# Changing an antibody Fv against a KTSC domain-containing protein

The target is a bacterial KTSC domain-containing protein.

Target sequence: MPSTVIADMAYDPDTETLSVWFRPSGRRYDYFEVPAAVYDALRRSRSKGRYFNARIRDAYPFAKAEGPRSASPTSATMPKTYTTTVTRG

Starting Fv, numbered sequentially along each chain: VH: DVKLVESGGGLVKLGGSLKLSCAASGFTLSKNWMSWVRQTPEKRLELVAVIFAKKPNTYYPDTVKGRFTISRDNAQNTLYLQMSSLKSEDTALYYCARLEFLNGTFLMYWGQGTTLTVSS VL: DVVMTQTPLSLPVSLGDQASISCRSSQSTSDFFGEINIHWYLQKPGQSPKLLIYKDNNRASGVPDRFSGSGSGTDFTLKISRVEAEDLGVYFCSQDNIRPLTFGGGTKLEIK

The predicted pose of the binder on its target:
């Protein structure tokens, strides 16, 4: 199993969505329906990559997403900030 | 036995509306990601709606977004697809499908299908 | 969206022949972790699609060992070592590395 290096993460408790940015690419993946307790355990773990591989990677559905954490599109300093998500119908 | 049985297909005029149903048995629909997939007369497969298990999040491709709505009734264990502003390219066999997340990927398990024909 | 291109569109065979079906993706289908999430479904005449091969080379329950999958990068192949009448139908590949899930255009396996 290749080593997993997490560059950044964010969690939205309302949607239960965990966003993870991986090194070295900086690629963002959103993991869906991750309980807050699982995020808390990840955040507190000594090895976030190991915890993620053992408890999250294969247990929760996910999608590739783009860009850094969400910011106002009208105020963005970069020309592109993207979020790829499954939206409410 | 796990079973998905679609119904509600038929002949509909351009611009019309129709609601499809999918009766699920042998599993709890609200604990599973569910989807609708259509098969065109040319046999091509297209995912047209997804609904999450826990949260009411949905996904639609641009081809149907704003016209199709996936929903479910947990008490009846039934999945729905409400379709409106129907176009000729919506003519297809519509499958209800369970999305099982296993070993880091979705595996799809299909119902029997129900046919929609959109006529001019 | 990832485009999955299957060839051939139609594959006429005699029973007992070896058959080979190709699936090519418009982008690499390996996920960040190096997993190959390419799946194959068989739609027999008058039936709905059923899972045949998952994650490139794993047979679903009840699928005989004459079916095998292989591939890497953008190129994937389903092989049937000795075609039987029950194998006839339309084969679809699919990918689940880049959402939304997408399918190949299908390959009809039919008798000459």
């Amino acid at each position: 199993m290749p080593s997993t290096v997490i560059a950044d993460m964010a969690y939205d408790p309302d949607t239960e969505t965990l966003s993870v940015w991986f090194r070295p690419s900086g690629r963002r993946y959103d993991y869906f329906e991750v309980p807050a307790a699982v995020y808390d355990a990840l955040r507190r773990s000594r090895s976030k990559g190991r915890y993620f591989n053992a408890r999250i990677r294969d247990a929760y559905p996910f999608a590739k997403a783009e860009g850094p954490r969400s910011a106002s599109p009208t105020s963005a300093t970069m020309p592109k900030t993207y979020t790829t998500t499954v939206t409410r119908g | 036995d796990v079973k998905l049985v679609e119904s509600g297909g038929g002949l509909v005029k351009l611009g019309g509306s129709l609601k499809l149903s999918c009766a699920a048995s042998g599993f709890t629909l609200s604990k599973n990601w569910m989807s609708w997939v259509r098969q065109t007369p040319e046999k091509r497969l297209e995912l047209v709606a997804v609904i999450f298990a826990k949260k009411p999040n949905t996904y639609y491709p641009d081809t149907v977004k704003g016209r199709f709505t996936i929903s479910r009734d947990n008490a009846q264990n039934t999945l729905y697809l409400q379709m409106s502003s129907l176009k000729s390219e919506d003519t297809a066999l519509y499958y209800c499908a369970r999305l099982e997340f296993l070993n880091g990927t979705f595996l799809m398990y299909w119902g029997q299908g129900t046919t929609l024909t959109v006529s001019s | 969206d990832v485009v999955m291109t299957q060839t051939p569109l139609s594959l006429p065979v005699s029973l007992g022949d070896q058959a080979s079906i190709s699936c090519r993706s418009s982008q690499s289908t390996s996920d960040f972790f190096g997993e190959i999430n390419i799946h194959w479904y068989l739609q027999k005449p008058g039936q709905s699609p059923k899972l045949l091969i998952y994650k490139d080379n794993n047979r679903a329950s009840g699928v005989p060992d004459r079916f095998s999958g292989s591939g890497s990068g953008t190129d994937f192949t389903l092989k049937i070592s000795r075609v039987e009448a029950e194998d006839l139908g339309v084969y679809f590949c699919s990918q689940d590395n880049i959402r939304p899930l997408t399918f190949g255009g299908g390959t009809k396996l039919e008798i000459k």

All structures and binding outcomes here are computed predictions, not laboratory measurements.

## Variant 1

VH F52→E + VH P56→G + VH E100→P + VH N103→T leaves computed binding about level with the parent sequence, the best design so far. In CDR-H2, VH F52 rests against target F32 and E33, whereas glutamate brings a like charge near E33. The other changed positions have little or no target contact. The pose shifts, VH N57 gains a hydrogen bond to the target T15 backbone, and VL E35 loses its salt bridge to target R57. Gains and losses may cancel, and the parent sequence stays.

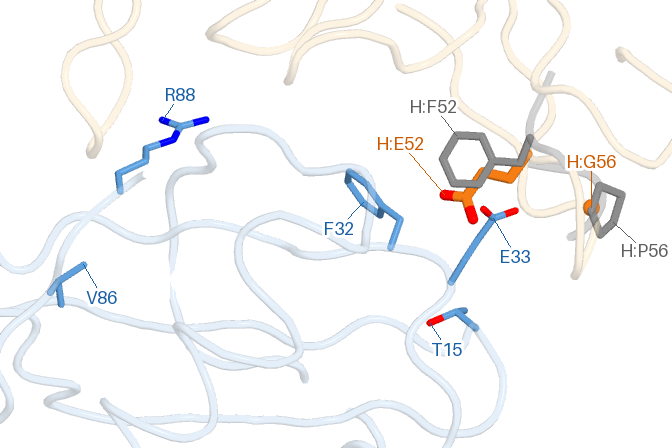
VH F52→E + VH P56→G near target T15, F32 and E33, with old side chains gray, new ones orange and target residues blue. Throughout, dashed lines are the polar contacts of just the one model drawn; the text counts only contacts that most of the models share.

## Variant 2

VH K54→R + VL G34→I is expected to enhance affinity. Arginine preserves the lysine's salt bridge to target E16 and backbone hydrogen bond to E33. In CDR-L1, isoleucine replaces a glycine with no steady contact and nestles against target F22, Y29 and F62. Covering these aromatic rings plausibly helps, although the pose also shifts and neither change is tested alone. Both are carried forward.

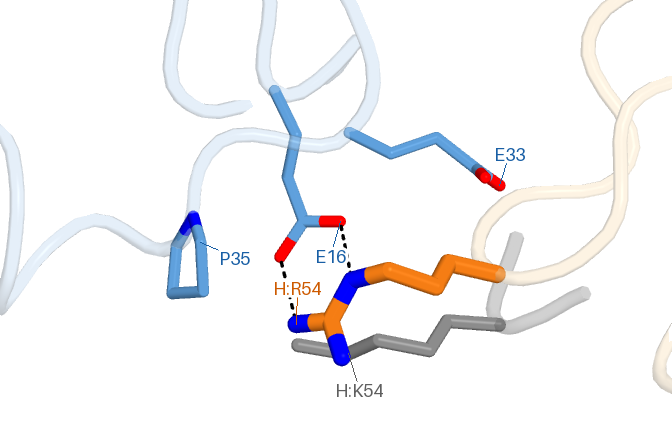
VH K54→R with target E16, E33 and P35.

## Variant 3

VH R54→I + VH N57→R ranks lower. In the parent sequence, VH R54 pairs with target E16 and VH N57 hydrogen-bonds to the target T15 backbone. Isoleucine cannot form a salt bridge, and arginine is much longer than asparagine. The variant has no reliably predicted pose, so these explanations remain tentative. It is discarded.

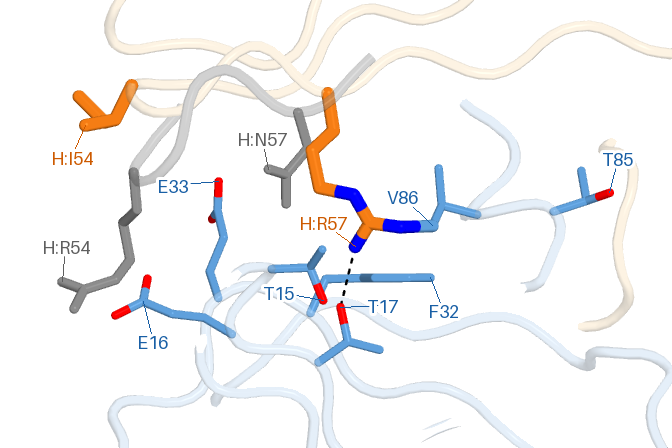
VH R54→I + VH N57→R near target T15, E16, T17 and E33.

## Variant 4

VH G104→D + VL D31→Y brings a large predicted loss and is dropped. VH G104, in CDR-H3, grazes target D58 and F62, so aspartate could add crowding and repulsion. VL D31 hydrogen-bonds to target S25 and Y29, an arrangement a bulky tyrosine might disrupt. The modelled pose is too uncertain to confirm either idea.

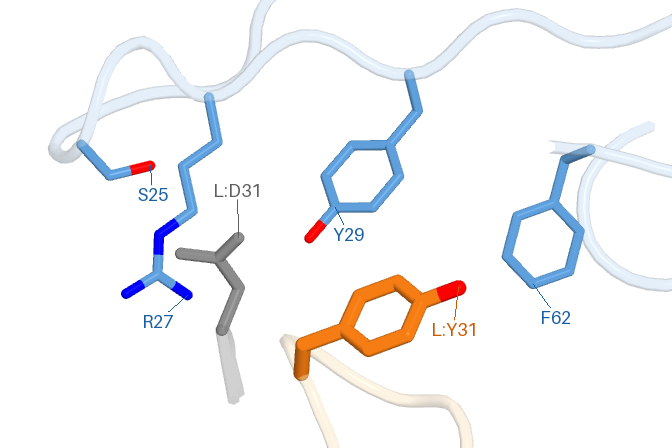
VL D31→Y near target S25, R27, Y29 and F62.

## Variant 5

With VH A53→S + VH N103→G + VL F32→Y + VL N97→L, computed binding goes up. Serine adds a hydrogen bond to target E33 alongside the existing backbone bond. In CDR-L3, leucine keeps the backbone pairing with target K64 and lies against Y29, where asparagine lay against F62. VL position 32 loses its contact with target P2, and VH position 103 has no steady partner either way.

In the shifted pose, VL D31 also gains a salt bridge to target R27. The added polar contacts may contribute, and all four changes enter the parent sequence.

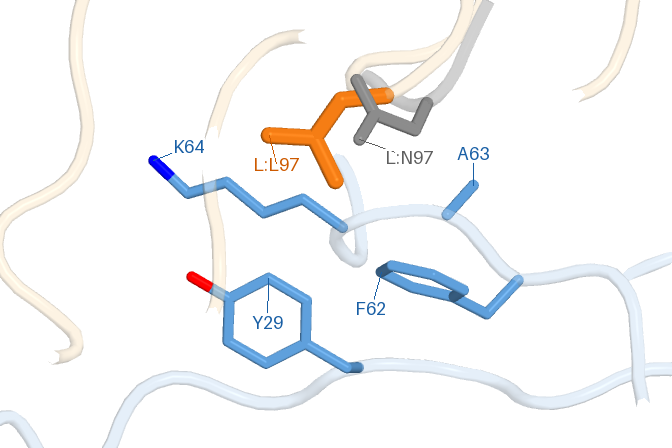
VL N97→L with target Y29, F62, A63 and K64.

## Variant 6

VH F52→W + VH N57→L + VL F33→Q + VL R99→G is expected to hurt. Tryptophan keeps the contacts with target F32 and E33 and reaches Y82, but in a different pose. Leucine cannot reproduce the hydrogen bond to target T15, glutamine loses the contact with F22, and glycine gives up those with F32 and A63. These losses probably outweigh the larger ring's reach, and the changes are not kept.

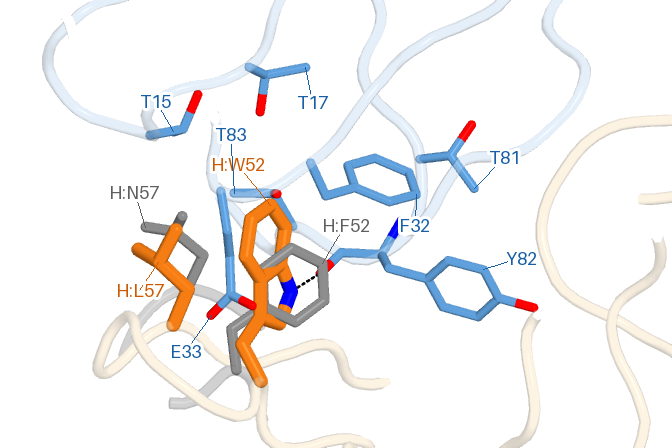
VH F52→W + VH N57→L with target T15, F32, E33 and Y82.

## Variant 7

VH S53→L + VH K55→P + VH Y59→F ranks far lower, leaving the parent sequence in place. VH S53 hydrogen-bonds to target E33, VH K55 leans on E16, and VH Y59 has no steady contact. A bulky leucine and a backbone-restricting proline could distort CDR-H2, though no dependable pose is available to show this.

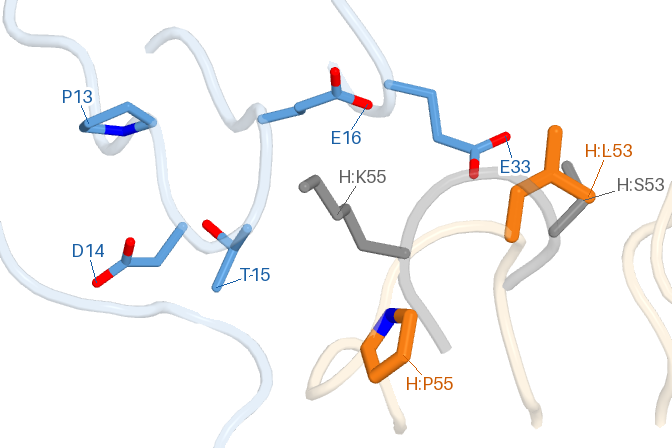
VH S53→L + VH K55→P laid onto the earlier design's pose, near target T15, E16 and E33.

## Variant 8

VH N32→Y + VL I36→H + VL N37→Q gives a predicted gain and becomes the parent sequence. Only the glutamine makes steady contact, reaching target F62 where the shorter asparagine does not. Target Y29 also exchanges VL L97 for VL F33 as a partner. Better coverage of the aromatic surface may help, but so may indirect effects of the other changes on loop shape.

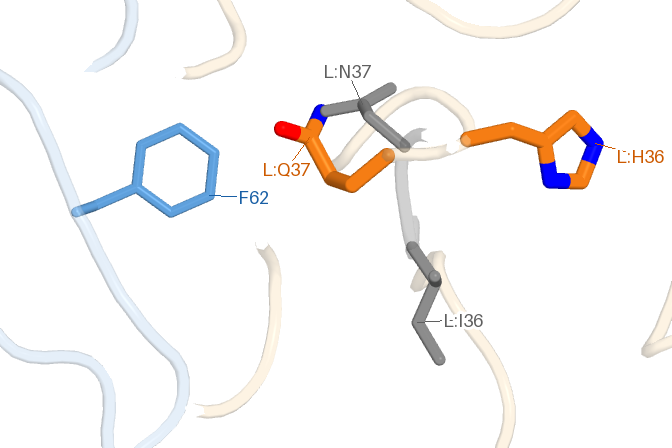
VL I36→H + VL N37→Q near target F62.

## Variant 9

VH R54→K + VL D31→G + VL Y32→L + VL R99→N is expected to reduce affinity sharply. Lysine misses the salt bridge to target E16 in this shifted pose, although it forms one in the starting design. Glycine loses the salt bridge to target R27 and the hydrogen bond to Y29. Leucine drops a hydrogen bond to the target R23 backbone, while asparagine leaves F32 and only brushes A63. The damage is probably cumulative, and the variant is set aside.

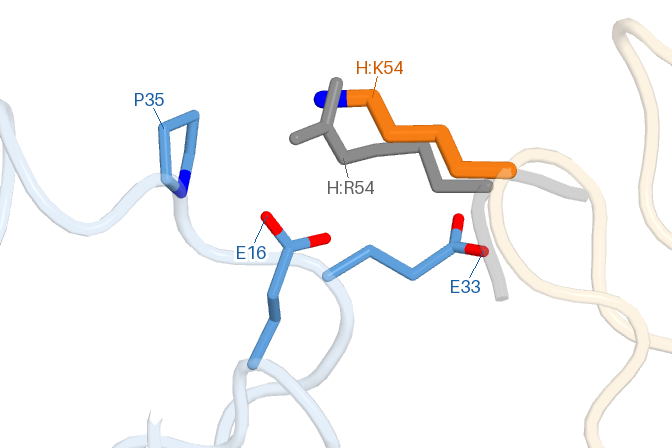
VH R54→K with target E16, E33 and P35.

## Variant 10

For VH Y59→N + VL D31→P + VL I98→L + VL R99→I, computed binding goes down steeply. Proline touches target Y29 and F62 but cannot replace the aspartate's polar bonds to R27 and Y29. Leucine keeps target K64 but loses E66, isoleucine retains F32 and A63, and VH position 59 remains out of contact. The shifted pose also breaks the hydrogen bond from VH N57 to target T15. Nonpolar contact seems a poor substitute for these bonds, and the parent sequence stands.

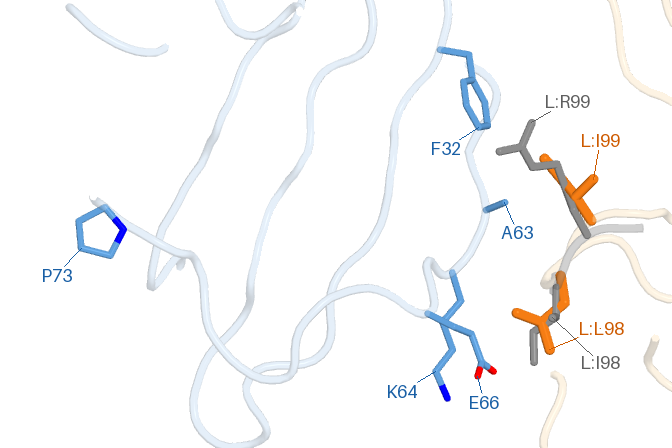
VL I98→L + VL R99→I with target F32, A63, K64 and E66.

## Variant 11

VH F52→E + VL D96→T is expected to help. Glutamate gives up the ring's contact with target F32 and places a negative charge beside E33. Threonine, like the aspartate before it, only skims target F62, and VL I98 loses touch with E66. The contacts do not explain the gain. Both changes are kept, although VH F52→E also appears in the neutral variant 1 and cannot be credited alone.

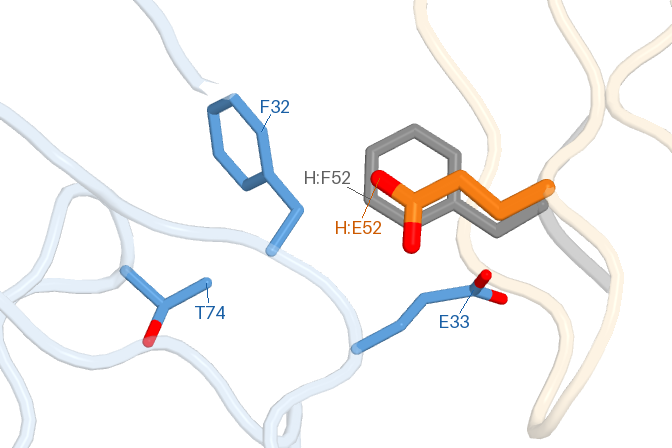
VH F52→E with target F32 and E33.

## Variant 12

VH S53→A + VL I34→V makes no appreciable difference to predicted binding. Alanine loses the side-chain hydrogen bond to target E33 but retains the backbone bond, and valine still meets Y29 and F62. The serine hydroxyl and the extra carbon of isoleucine therefore appear dispensable here. The parent sequence is unchanged.

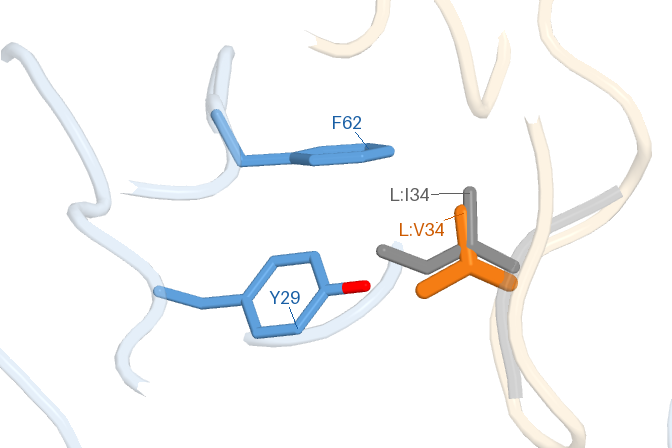
VL I34→V with target Y29 and F62.

## Variant 13

A large predicted loss follows VH N57→R + VH F101→Y + VH G104→L. Arginine trades the hydrogen bond to the target T15 backbone for one to T17. VH F101 spans target D58 through F62, but tyrosine retains only P61, and leucine loses the glycine's light touch on F62. New contacts from VH G103 to target D58 and VH T105 to P61 suggest a rearranged CDR-H3 that fails to compensate. None of the changes is kept.

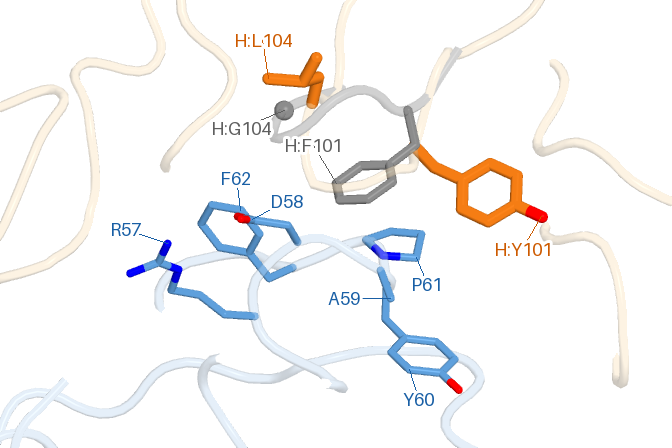
VH F101→Y + VH G104→L beside target R57 through F62.

## Variant 14

VH G103→S + VL T96→N ranks higher and is adopted. Serine lightly touches target D58 as well as the F62 that glycine grazes, while asparagine loses the threonine's marginal contact with F62. Next door, VL L97 now settles against target F62. The benefit may come from subtle loop positioning, since neither new side chain makes substantial contact.

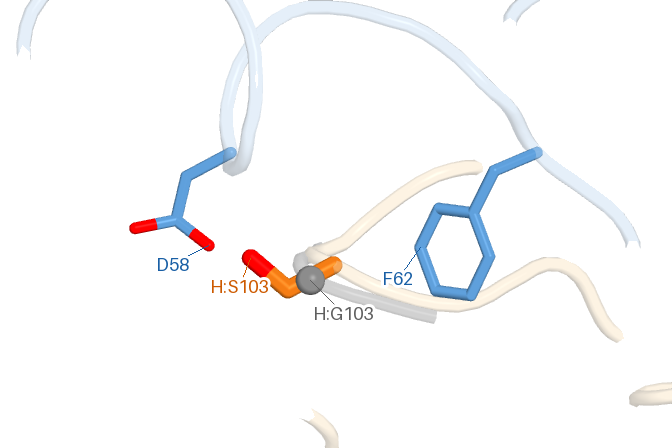
VH G103→S with target D58 and F62.

## Variant 15

VH N57→Y + VH F101→Y is expected to hurt considerably and is rejected. VH Y101 keeps the contacts from target D58 through F62 and adds hydrogen bonds to the D58 and Y60 backbone. However, VH Y57 loses the hydrogen bond to target T15, and VL F33 leaves Y29 for M1 and V5. These losses may dominate, or the new bonds may not repay the cost of removing water from the hydroxyl.

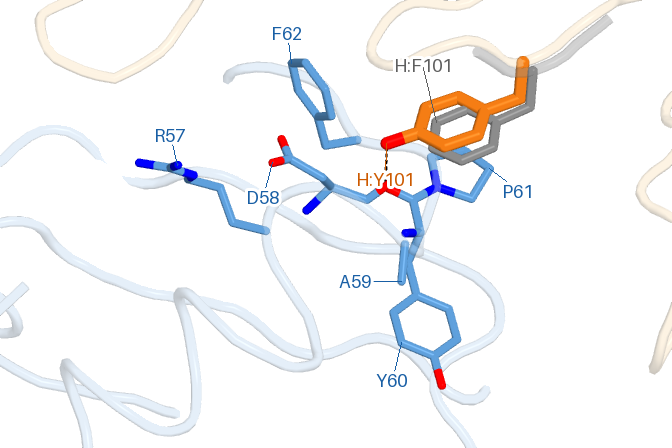
VH F101→Y beside target R57 through F62.

## Variant 16

Computed binding goes down markedly with VH N57→Y + VL R99→Y. VH Y57 hydrogen-bonds to the backbone of target D14 instead of T15. VL Y99 abandons target F32 and A63 for T85, and the shifted pose separates VL Q37 from target F62. The larger rings seem to find new partners at the expense of established ones, and the parent sequence is retained.

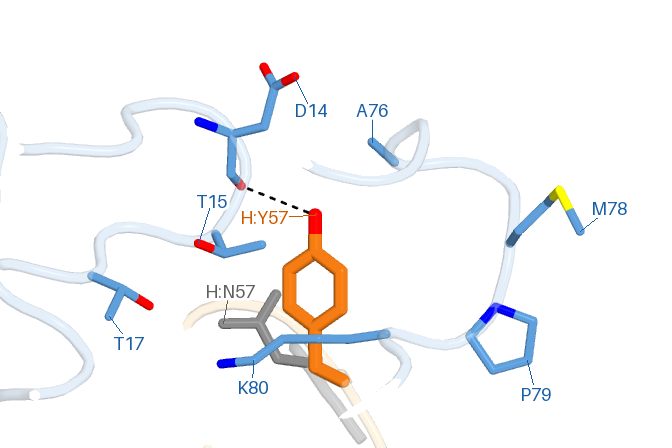
VH N57→Y near target D14, T15 and T17.

## Variant 17

VL D31→E + VL L97→F is expected to reduce affinity. Glutamate keeps the hydrogen bond to target Y29 but loses the salt bridge to R27, suggesting that length matters as well as charge. Phenylalanine preserves the F62 contact and backbone pairing with target K64, yet no longer nests against that lysine. VL Q37 also loses target F62. Neither change is carried forward.

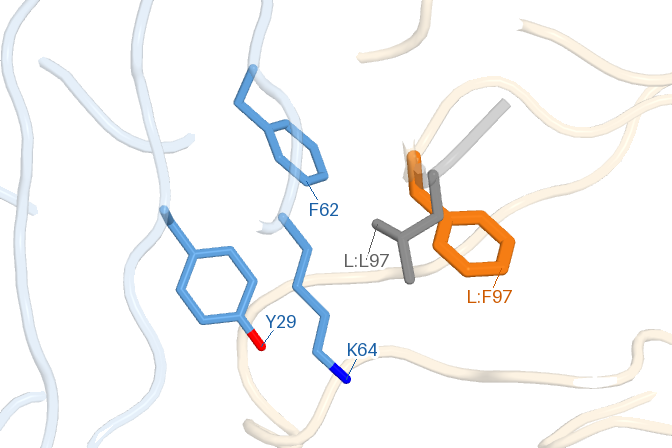
VL L97→F with target Y29, F62 and K64.

## What the predictions favor

Variant 14 is the best design overall, ranking far above the start with a confidently modelled interface.

Final Fv: VH: DVKLVESGGGLVKLGGSLKLSCAASGFTLSKYWMSWVRQTPEKRLELVAVIESRKPNTYYPDTVKGRFTISRDNAQNTLYLQMSSLKSEDTALYYCARLEFLSGTFLMYWGQGTTLTVSS VL: DVVMTQTPLSLPVSLGDQASISCRSSQSTSDYFIEHQIHWYLQKPGQSPKLLIYKDNNRASGVPDRFSGSGSGTDFTLKISRVEAEDLGVYFCSQNLIRPLTFGGGTKLEIK

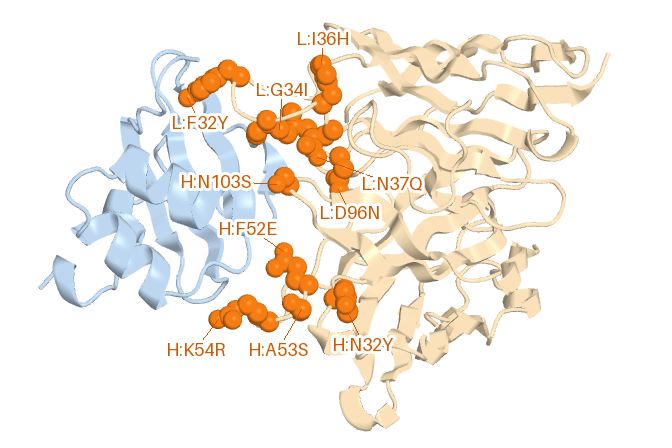
The final complex, with the target pale blue, the binder pale orange and side chains that differ from the start as orange spheres.

On the heavy chain, the predictions favor polar partners for the acidic edge of the target. VH R54 supplies a positive charge for target E16, a small residue at VH 53 bonds through its backbone to E33, and VH N57 reaches the T15 backbone. Aromatic rings cover the neighboring surface, with VH W33 against target F32, E33 and P61, and VH F101 along D58 through F62.

On the light chain, they favor nonpolar contact with target F22, Y29 and F62, shared among VL F33, isoleucine or valine at VL 34, and VL L97, with VL Q37 alongside. VL L97 also pairs with the target K64 backbone. The short, acidic VL D31 suits target R27 and Y29, while the long VL R99 lies across F32 and A63.

The predictions argue against replacing VH R54, VH N57, VL D31 or VL R99, and against bulky or rigid additions to CDR-H2. Variants with tyrosine at VH 101 or a side chain at VH 104 also rank far lower. Because every variant combines changes, these are patterns rather than isolated effects, but they suggest avoiding extra bulk that costs an existing salt bridge or hydrogen bond.